# Mutations of a nanobody against a DUF5335 family protein

The site posed a problem of mixed chemistry. On this DUF5335 family protein from Blastocatellia, aromatic rings lay beside a helix bearing opposite charges and a loop rich in glycine and proline, so a binder had to cover nonpolar surface while accommodating polar groups. All structures and binding effects described here came from computation, and none was measured.

Target: MTQKIQKADWADFFNRISQDFLDWETSVQVLGHDSGAQMLSEGLPFNGMTYDNKHGHNSMELNVGFGTDNHQTHNIDEPQEVAFEPNGRGPGGTLDIEDRSGNKTLVSFLHPMPMLVEYVKSEILTIG

Starting nanobody: EVQLVESGGGLVQAGGSLRLSCVASGINVDLYLMAWYRQPPGNERDWVATIWDEIIDYADSVKGRFTVSRDNAKNTLYLQMNSLEPEDTATYYCWDSRNNIWGQGTLVTVSS

Structure prediction before any mutation:
Amino acid sequence: MTQKIQKADWADFFNRISQDFLDWETSVQVLGHDSGAQMLSEGLPFNGMTYDNKHGHNSMELNVGFGTDNHQTHNIDEPQEVAFEPNGRGPGGTLDIEDRSGNKTLVSFLHPMPMLVEYVKSEILTIG
Amino acid sequence: EVQLVESGGGLVQAGGSLRLSCVASGINVDLYLMAWYRQPPGNERDWVATIWDEIIDYADSVKGRFTVSRDNAKNTLYLQMNSLEPEDTATYYCWDSRNNIWGQGTLVTVSS
């Protein structure tokens, strides 16, 4: 079920994530080695994610929120492992990124904002 | 104009097999997250399976019995359904997550 993403594929993988989960309702949580779980954001639309490995850099940038309003940028320095765990209950899943310190950033893609939830209920009632 | 057209539904006895097709136009089936859903009679639409790039996921109720695949040359998504049970009776829909587009559905009836 859980899919480890090879480092050689990270750039392409995050391009696909950024394309395919754009505007999905997203939660971001950090599981600290010493500090336990902390929710960084919840219920914000996904804007994209990039991996920068040029010029000696090793970092990832995650963007969530509304473009003119309530926007957040989360940085992950020295990512070591990337895994994706499909939801098993729907089309979404959780991206699990572990950094060199053993901290995990969990990015959960829940569903497209907010039209899928409202639209699916409406379409079920009207599909003849 | 994005359009999804499901086909391949029908009446089948328990233990049987069917292959559903979802022919897409206006998008390429390999570019976006695509999914199969089903709506049992008188019930809500349930998620069945997702294909996204090389990652495929299944609902527990169909895992091991159903297989999603695609043929990019025919721009078609498939759902191979084996070991069918009466509880699999439903109208099956494919879904394009990017454009939030559904097909018209294809009815599968599994008799005991």

Numbering ran sequentially along each chain, without an antibody scheme. Initially, nanobody Trp52 sat among the target's helical residues and Phe84, while framework Trp47 lay along the target's Gly88–Pro91 loop. Each mutant was made from, and compared with, the best design so far, termed the incumbent. All mutations were in the nanobody.

## p.Leu31Lys and p.Trp52Ile

The backbone of Leu31 (CDR1) hydrogen-bonded to target Arg16. Trp52 (CDR2) packed against target Phe13, Arg16, Ile17, Asp20, Phe21 and Phe84 and hydrogen-bonded to Asp20. Predicted affinity fell sharply, and the mutant could not be placed reliably. Isoleucine probably could not replace the broad, hydrogen-bonding indole, although the lysine may have contributed.

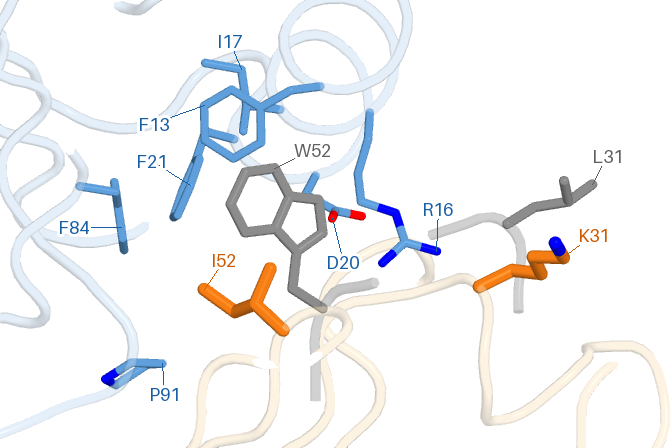
p.Trp52Ile and p.Leu31Lys near target Phe13, Arg16, Asp20 and Phe21, with old side chains gray, new ones orange and target residues blue. These views use one predicted model apiece and draw its polar contacts as dashes; a bond that most other predictions lack is treated as absent in the text.

## p.Thr50Glu and p.Asp53Tyr

In CDR2, Thr50 rested on target Pro91, and Asp53 formed a salt bridge with target Arg16. The predicted effect was negative. Glu50 retained Pro91 and hydrogen-bonded to the target's Gly92 backbone, while Tyr53 packed on Phe13 and Arg16. Nanobody Leu31 and Trp52 lost contacts with Arg16, and nanobody Arg70 came near that like charge. Burying a carboxylate or accommodating a large ring could each have been costly.

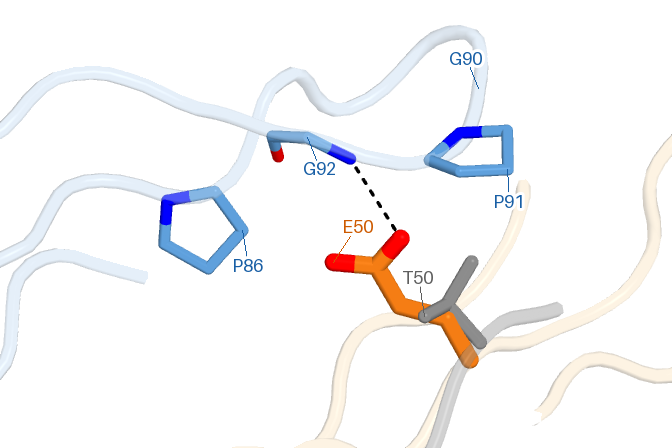
p.Thr50Glu beside target Pro86, Gly90, Pro91 and Gly92.

## p.Tyr32His and p.Glu54Asn

Tyr32 (CDR1) grazed target Arg16, Gln19 and Asp20, whereas Glu54 (CDR2) had no persistent partner. This mutant was predicted to bind more tightly and became the incumbent. His32 only brushed Asp20, and Asn54 the target's Gln3. The gains lay elsewhere in the nanobody: Leu33 packed on Asp20, Ser97 hydrogen-bonded to its backbone, and Arg98 hydrogen-bonded to Gln19, although Leu31 lost its bond to Arg16. The pair perhaps let neighboring residues settle against the helix.

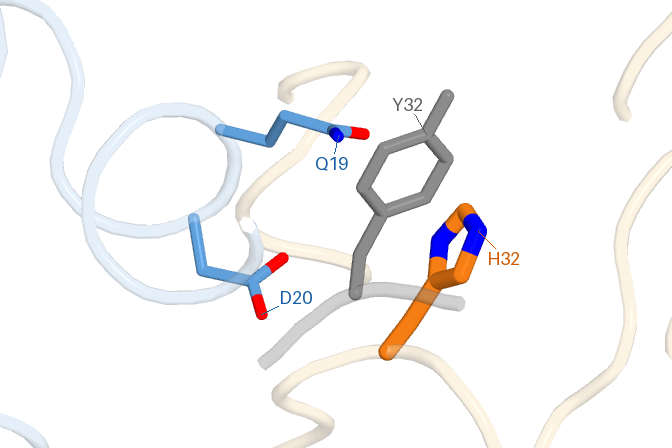
p.Tyr32His beside target Gln19 and Asp20.

## p.Thr50Ser and p.Ile55Ser

Thr50 contacted target Pro91, and Ile55 (CDR2) covered target Gln3 and Phe84. Together, the mutations were predicted to diminish binding greatly. The pose shifted, with Ser50 still on Pro91 but Ser55 merely skimming Gln3 and Pro86. Reduced nonpolar bulk plausibly outweighed new packing of nanobody Leu33 on target Trp24 and of Trp52 on Asp20.

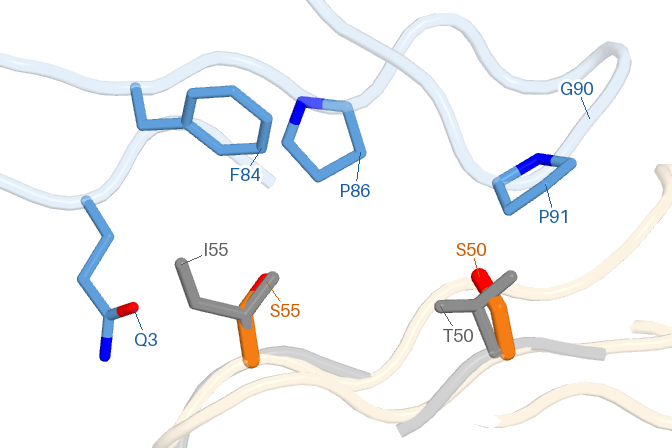
p.Ile55Ser and p.Thr50Ser near target Gln3, Phe84, Pro86 and Pro91.

## p.Leu33Ala and p.Trp52Tyr

Leu33 (CDR1) lay against target Asp20 and Phe21, while Trp52 occupied the adjoining aromatic patch and hydrogen-bonded to Asp20. Predicted affinity fell steeply. No dependable pose emerged. Both side chains had shrunk, which probably left the area around Phe21 underfilled despite tyrosine's ring.

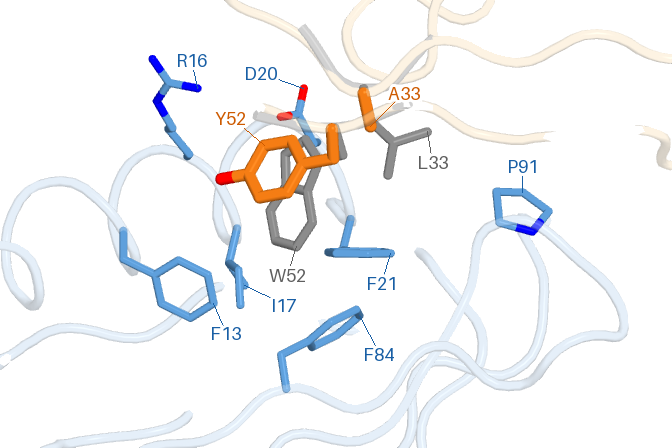
p.Trp52Tyr and p.Leu33Ala, overlaid on the earlier pose, near target Phe13, Asp20, Phe21 and Phe84.

## p.Leu31Ile and p.Arg98Tyr

Leu31 touched target Arg16 and Asp20 only lightly. Arg98 (CDR3) packed on and hydrogen-bonded to target Gln19 and formed a salt bridge with Asp20. Weaker binding was predicted. Ile31 remained peripheral, and Tyr98 kept only the packing on Gln19. Losing arginine's polar interactions was the likelier cause, apparently not offset by a new hydrogen bond from nanobody His32 to Asp20.

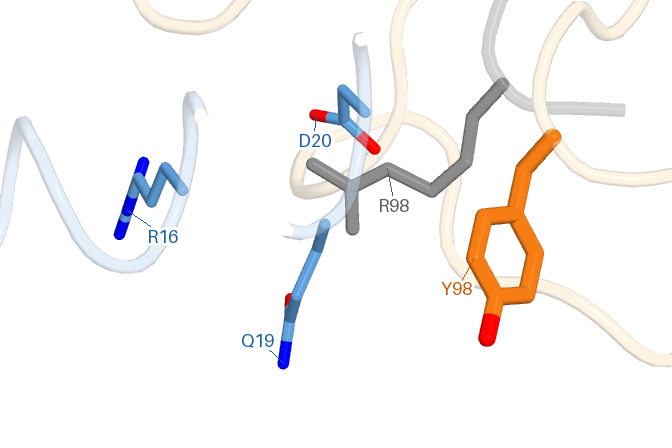
p.Arg98Tyr beside target Arg16, Gln19 and Asp20.

## p.Ser97His

Ser97 (CDR3) hydrogen-bonded to the backbone of target Asp20. The predicted effect of this single mutation was strongly negative, and the model gave no trustworthy complex. A rigid imidazole may have fitted poorly where serine had approached the target's backbone.

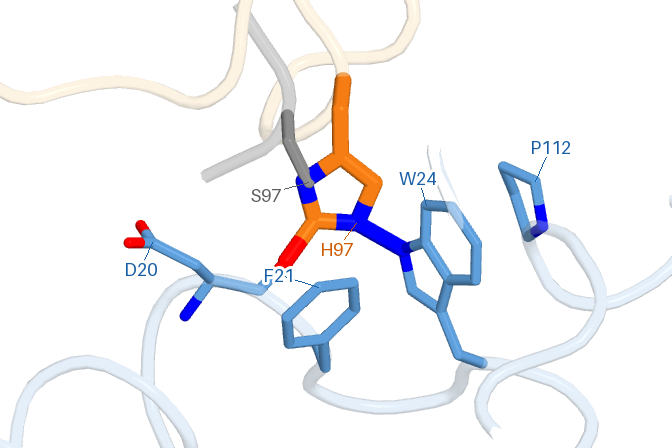
p.Ser97His near target Asp20, Phe21, Trp24 and Pro112.

## p.Trp95Met and p.Ser97Arg

Trp95 (CDR3) lay on target Pro91 and Pro112, and Ser97 bonded to the Asp20 backbone. The mutant was predicted to bind more weakly. Met95 made no lasting contact, while Arg97 reached target Trp24 and both prolines. Nanobody Leu33 also gained Pro91, and Arg98 packed on Asp20. The flexible arginine seemed an incomplete substitute for an aromatic face against proline rings.

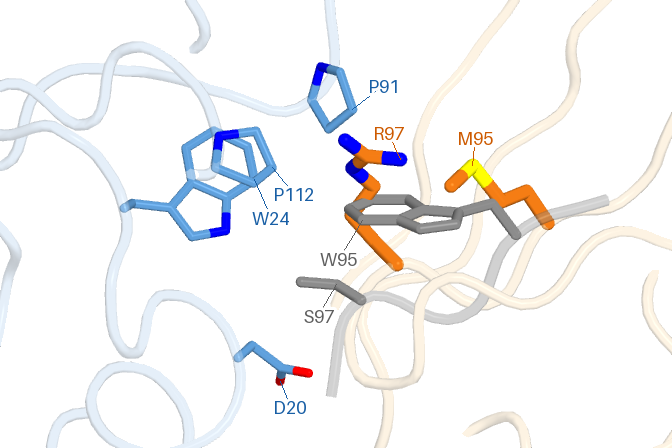
p.Ser97Arg and p.Trp95Met near target Asp20, Trp24, Pro91 and Pro112.

## p.Leu31Gln and p.Asn100Asp

Leu31 brushed target Arg16 and Asp20, and Asn100 (CDR3) packed on target Pro114. Predicted affinity rose, and both mutations were carried forward. Gln31 stayed marginal, and Asp100 had no stable partner. Nanobody Trp52 gained packing on Asp20, while Ser97 lost its hydrogen bond. These contacts did not readily explain the improvement.

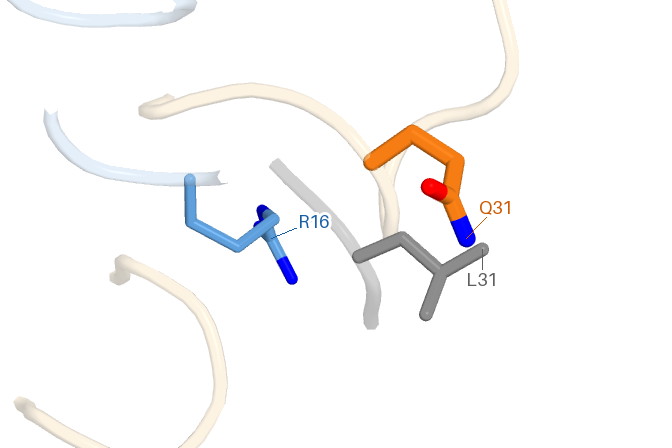
p.Leu31Gln beside target Arg16.

## p.Leu33Ser and p.Ser97Lys

Leu33 packed on target Asp20 and Phe21 and hydrogen-bonded to Asp20 through its backbone. Ser97 now only skimmed Asp20 and Trp24. Much weaker binding was predicted, with no credible pose. Serine probably left Phe21 poorly covered, although the long, charged lysine could also have interfered.

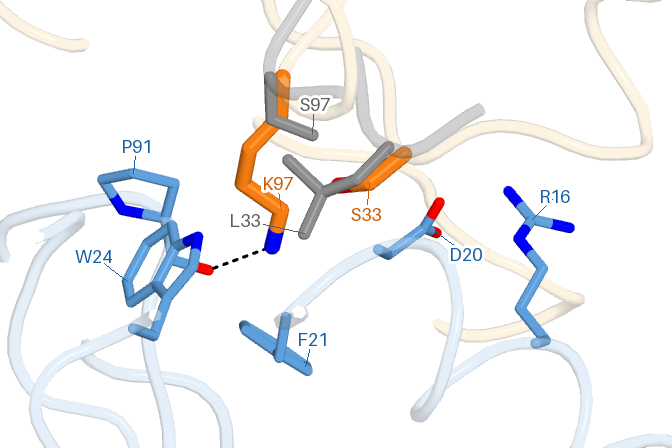
p.Leu33Ser and p.Ser97Lys near target Asp20, Phe21, Trp24 and Pro91.

## p.Asp30Thr and p.Leu33Lys

Asp30 (CDR1) made a backbone hydrogen bond to target Arg16, and Leu33 sat on Asp20 and Phe21. The pair was predicted to diminish binding severely, leaving the pose unresolved. Since Asp30 bonded through its backbone, suspicion fell mainly on the charge introduced beside Phe21.

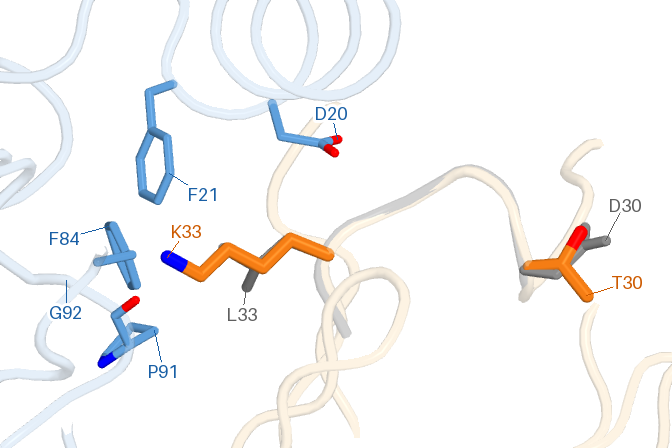
p.Leu33Lys and p.Asp30Thr, overlaid on the earlier pose, near target Asp20, Phe21, Phe84 and Pro91.

## p.Ile55Leu and p.Trp95Glu

Ile55 contacted target Gln3 and Phe84, while Trp95 spanned target Trp24, Pro91 and Pro112. A large fall in predicted affinity followed. The mutant had no well-defined placement. A carboxylate against nonpolar rings was probably more disruptive than the altered branching at position 55, but the two were not separated.

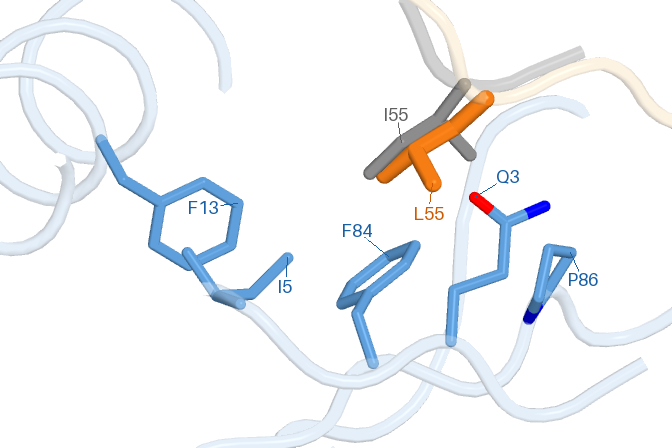
p.Ile55Leu near target Gln3, Phe13, Phe84 and Pro86.

## p.Asp53Leu

Asp53 packed against target Arg16 and formed a salt bridge with it. This mutation was predicted to boost binding, and the mutant became the incumbent. Leu53 packed on both Phe13 and Arg16, while nanobody Trp52 lost its Arg16 contact. Covering the phenyl ring and arginine's aliphatic stem was apparently worth more than the salt bridge.

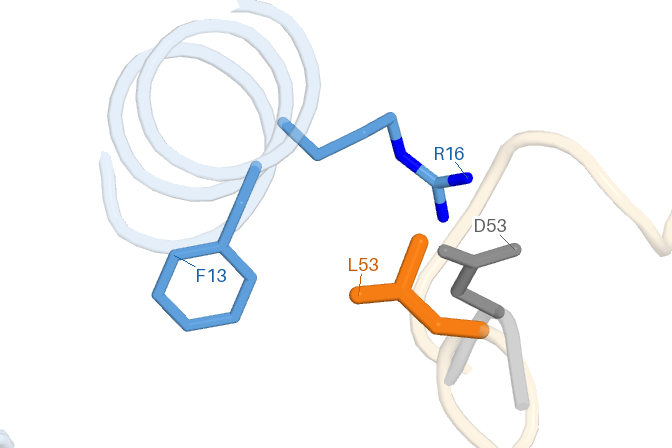
p.Asp53Leu beside target Phe13 and Arg16.

## p.Asp30Ser and p.Leu53Ile

Asp30 bonded to target Arg16 through its backbone, and Leu53 covered Phe13 and Arg16. Predicted affinity was essentially unchanged, so the incumbent stayed. Ser30 only grazed Arg16, whereas Ile53 preserved both contacts. This suggested that the hydrogen bond was dispensable and that either branched side chain sufficed.

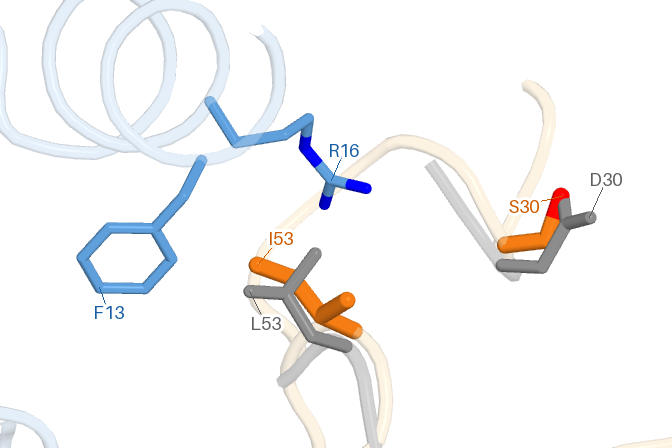
p.Leu53Ile and p.Asp30Ser near target Phe13 and Arg16.

## p.Leu53Ile and p.Ser97Pro

Leu53 lay on target Phe13 and Arg16, and Ser97 lightly touched Asp20 and Trp24. The predicted effect was about neutral, and neither mutation was retained. Ile53 again matched leucine's contacts, and Pro97 packed on Trp24. Its compact ring seemed to fit without adding much.

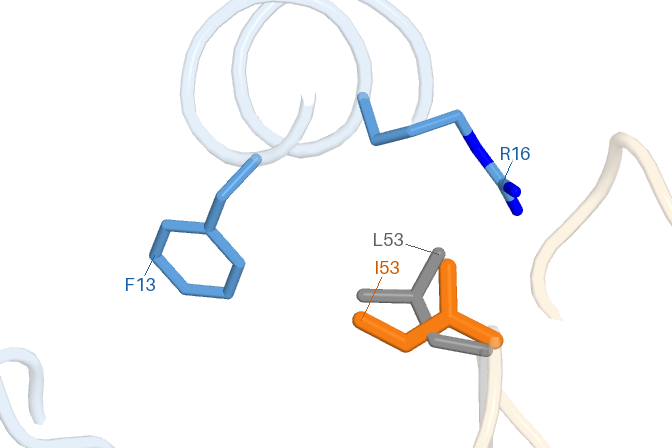
p.Leu53Ile beside target Phe13 and Arg16.

## p.Leu53Phe and p.Arg98Tyr

Leu53 contacted target Phe13 and Arg16. Arg98 packed on Gln19 and paired with Asp20, though it lay near the like charge of Arg16. Predicted affinity fell. Phe53 extended to target Asp12 and the nanobody's Gln31 backbone bonded to Gln19, but Tyr98 scarcely reached Gln19, and Trp52 lost its hydrogen bond to Asp20. As in the earlier Tyr98 mutant, the missing salt bridge was a likely cost, leaving phenylalanine's own effect uncertain.

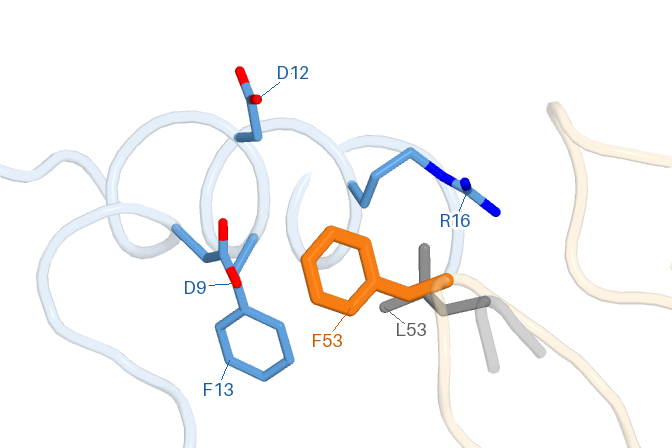
p.Leu53Phe near target Asp9, Asp12, Phe13 and Arg16.

## p.Asp30Ser and p.Ser97Pro

Asp30 held its backbone bond to target Arg16, while Ser97 brushed Asp20 and Trp24. The mutant was predicted to bind about as tightly as the incumbent, which was kept. Ser30 lost the bond, Pro97 gained packing on Trp24, and nanobody Trp95 lost Pro91. These differences were presumably minor or offsetting.

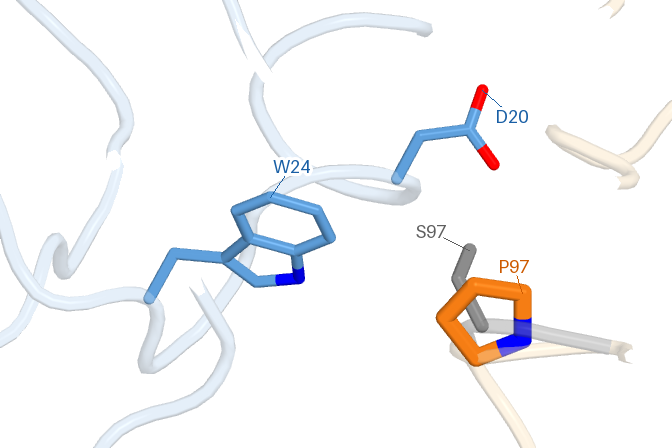
p.Ser97Pro beside target Asp20 and Trp24.

## The resulting design

The best design carried p.Leu31Gln, p.Tyr32His, p.Asp53Leu, p.Glu54Asn and p.Asn100Asp. It was predicted to bind far more tightly than the starting nanobody, with a confidently modelled interface.

Final nanobody: EVQLVESGGGLVQAGGSLRLSCVASGINVDQHLMAWYRQPPGNERDWVATIWLNIIDYADSVKGRFTVSRDNAKNTLYLQMNSLEPEDTATYYCWDSRNDIWGQGTLVTVSS

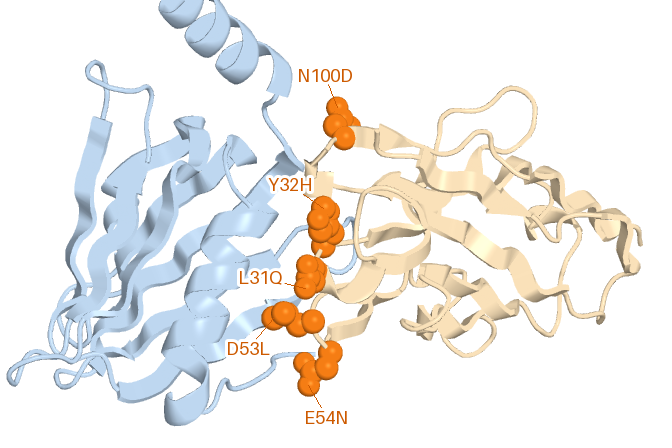
The final complex, with the target pale blue, the nanobody pale orange and side chains differing from the start as orange spheres.

## What the target wanted from a binder

The predictions favored a nonpolar core with a few well-placed polar partners. Nanobody Trp52 covered the target's aromatic patch and hydrogen-bonded to Asp20, Leu33 covered Phe21, and Trp95 lay on Pro91 and Pro112. Trp47, Thr50 and Asp57 held the target's Pro86–Pro91 stretch, with Ile55 alongside on Gln3, although Trp47 and Asp57 were never varied. Leucine or isoleucine suited position 53, over target Phe13 and Arg16, and arginine suited position 98, opposite Gln19 and Asp20.

At the margins, the predictions favored Gln31, His32, Asn54 and Asp100, in the pairs tested, and tolerated serine at 30 and proline at 97. They disfavored histidine at 97. They also disfavored mutants with smaller or charged residues at 33 or 95, smaller ones at 52, serines at 50 and 55, aromatics at 53, long basic residues at 97 or tyrosine at 98, though each of these came with a second mutation that may have shared the cost.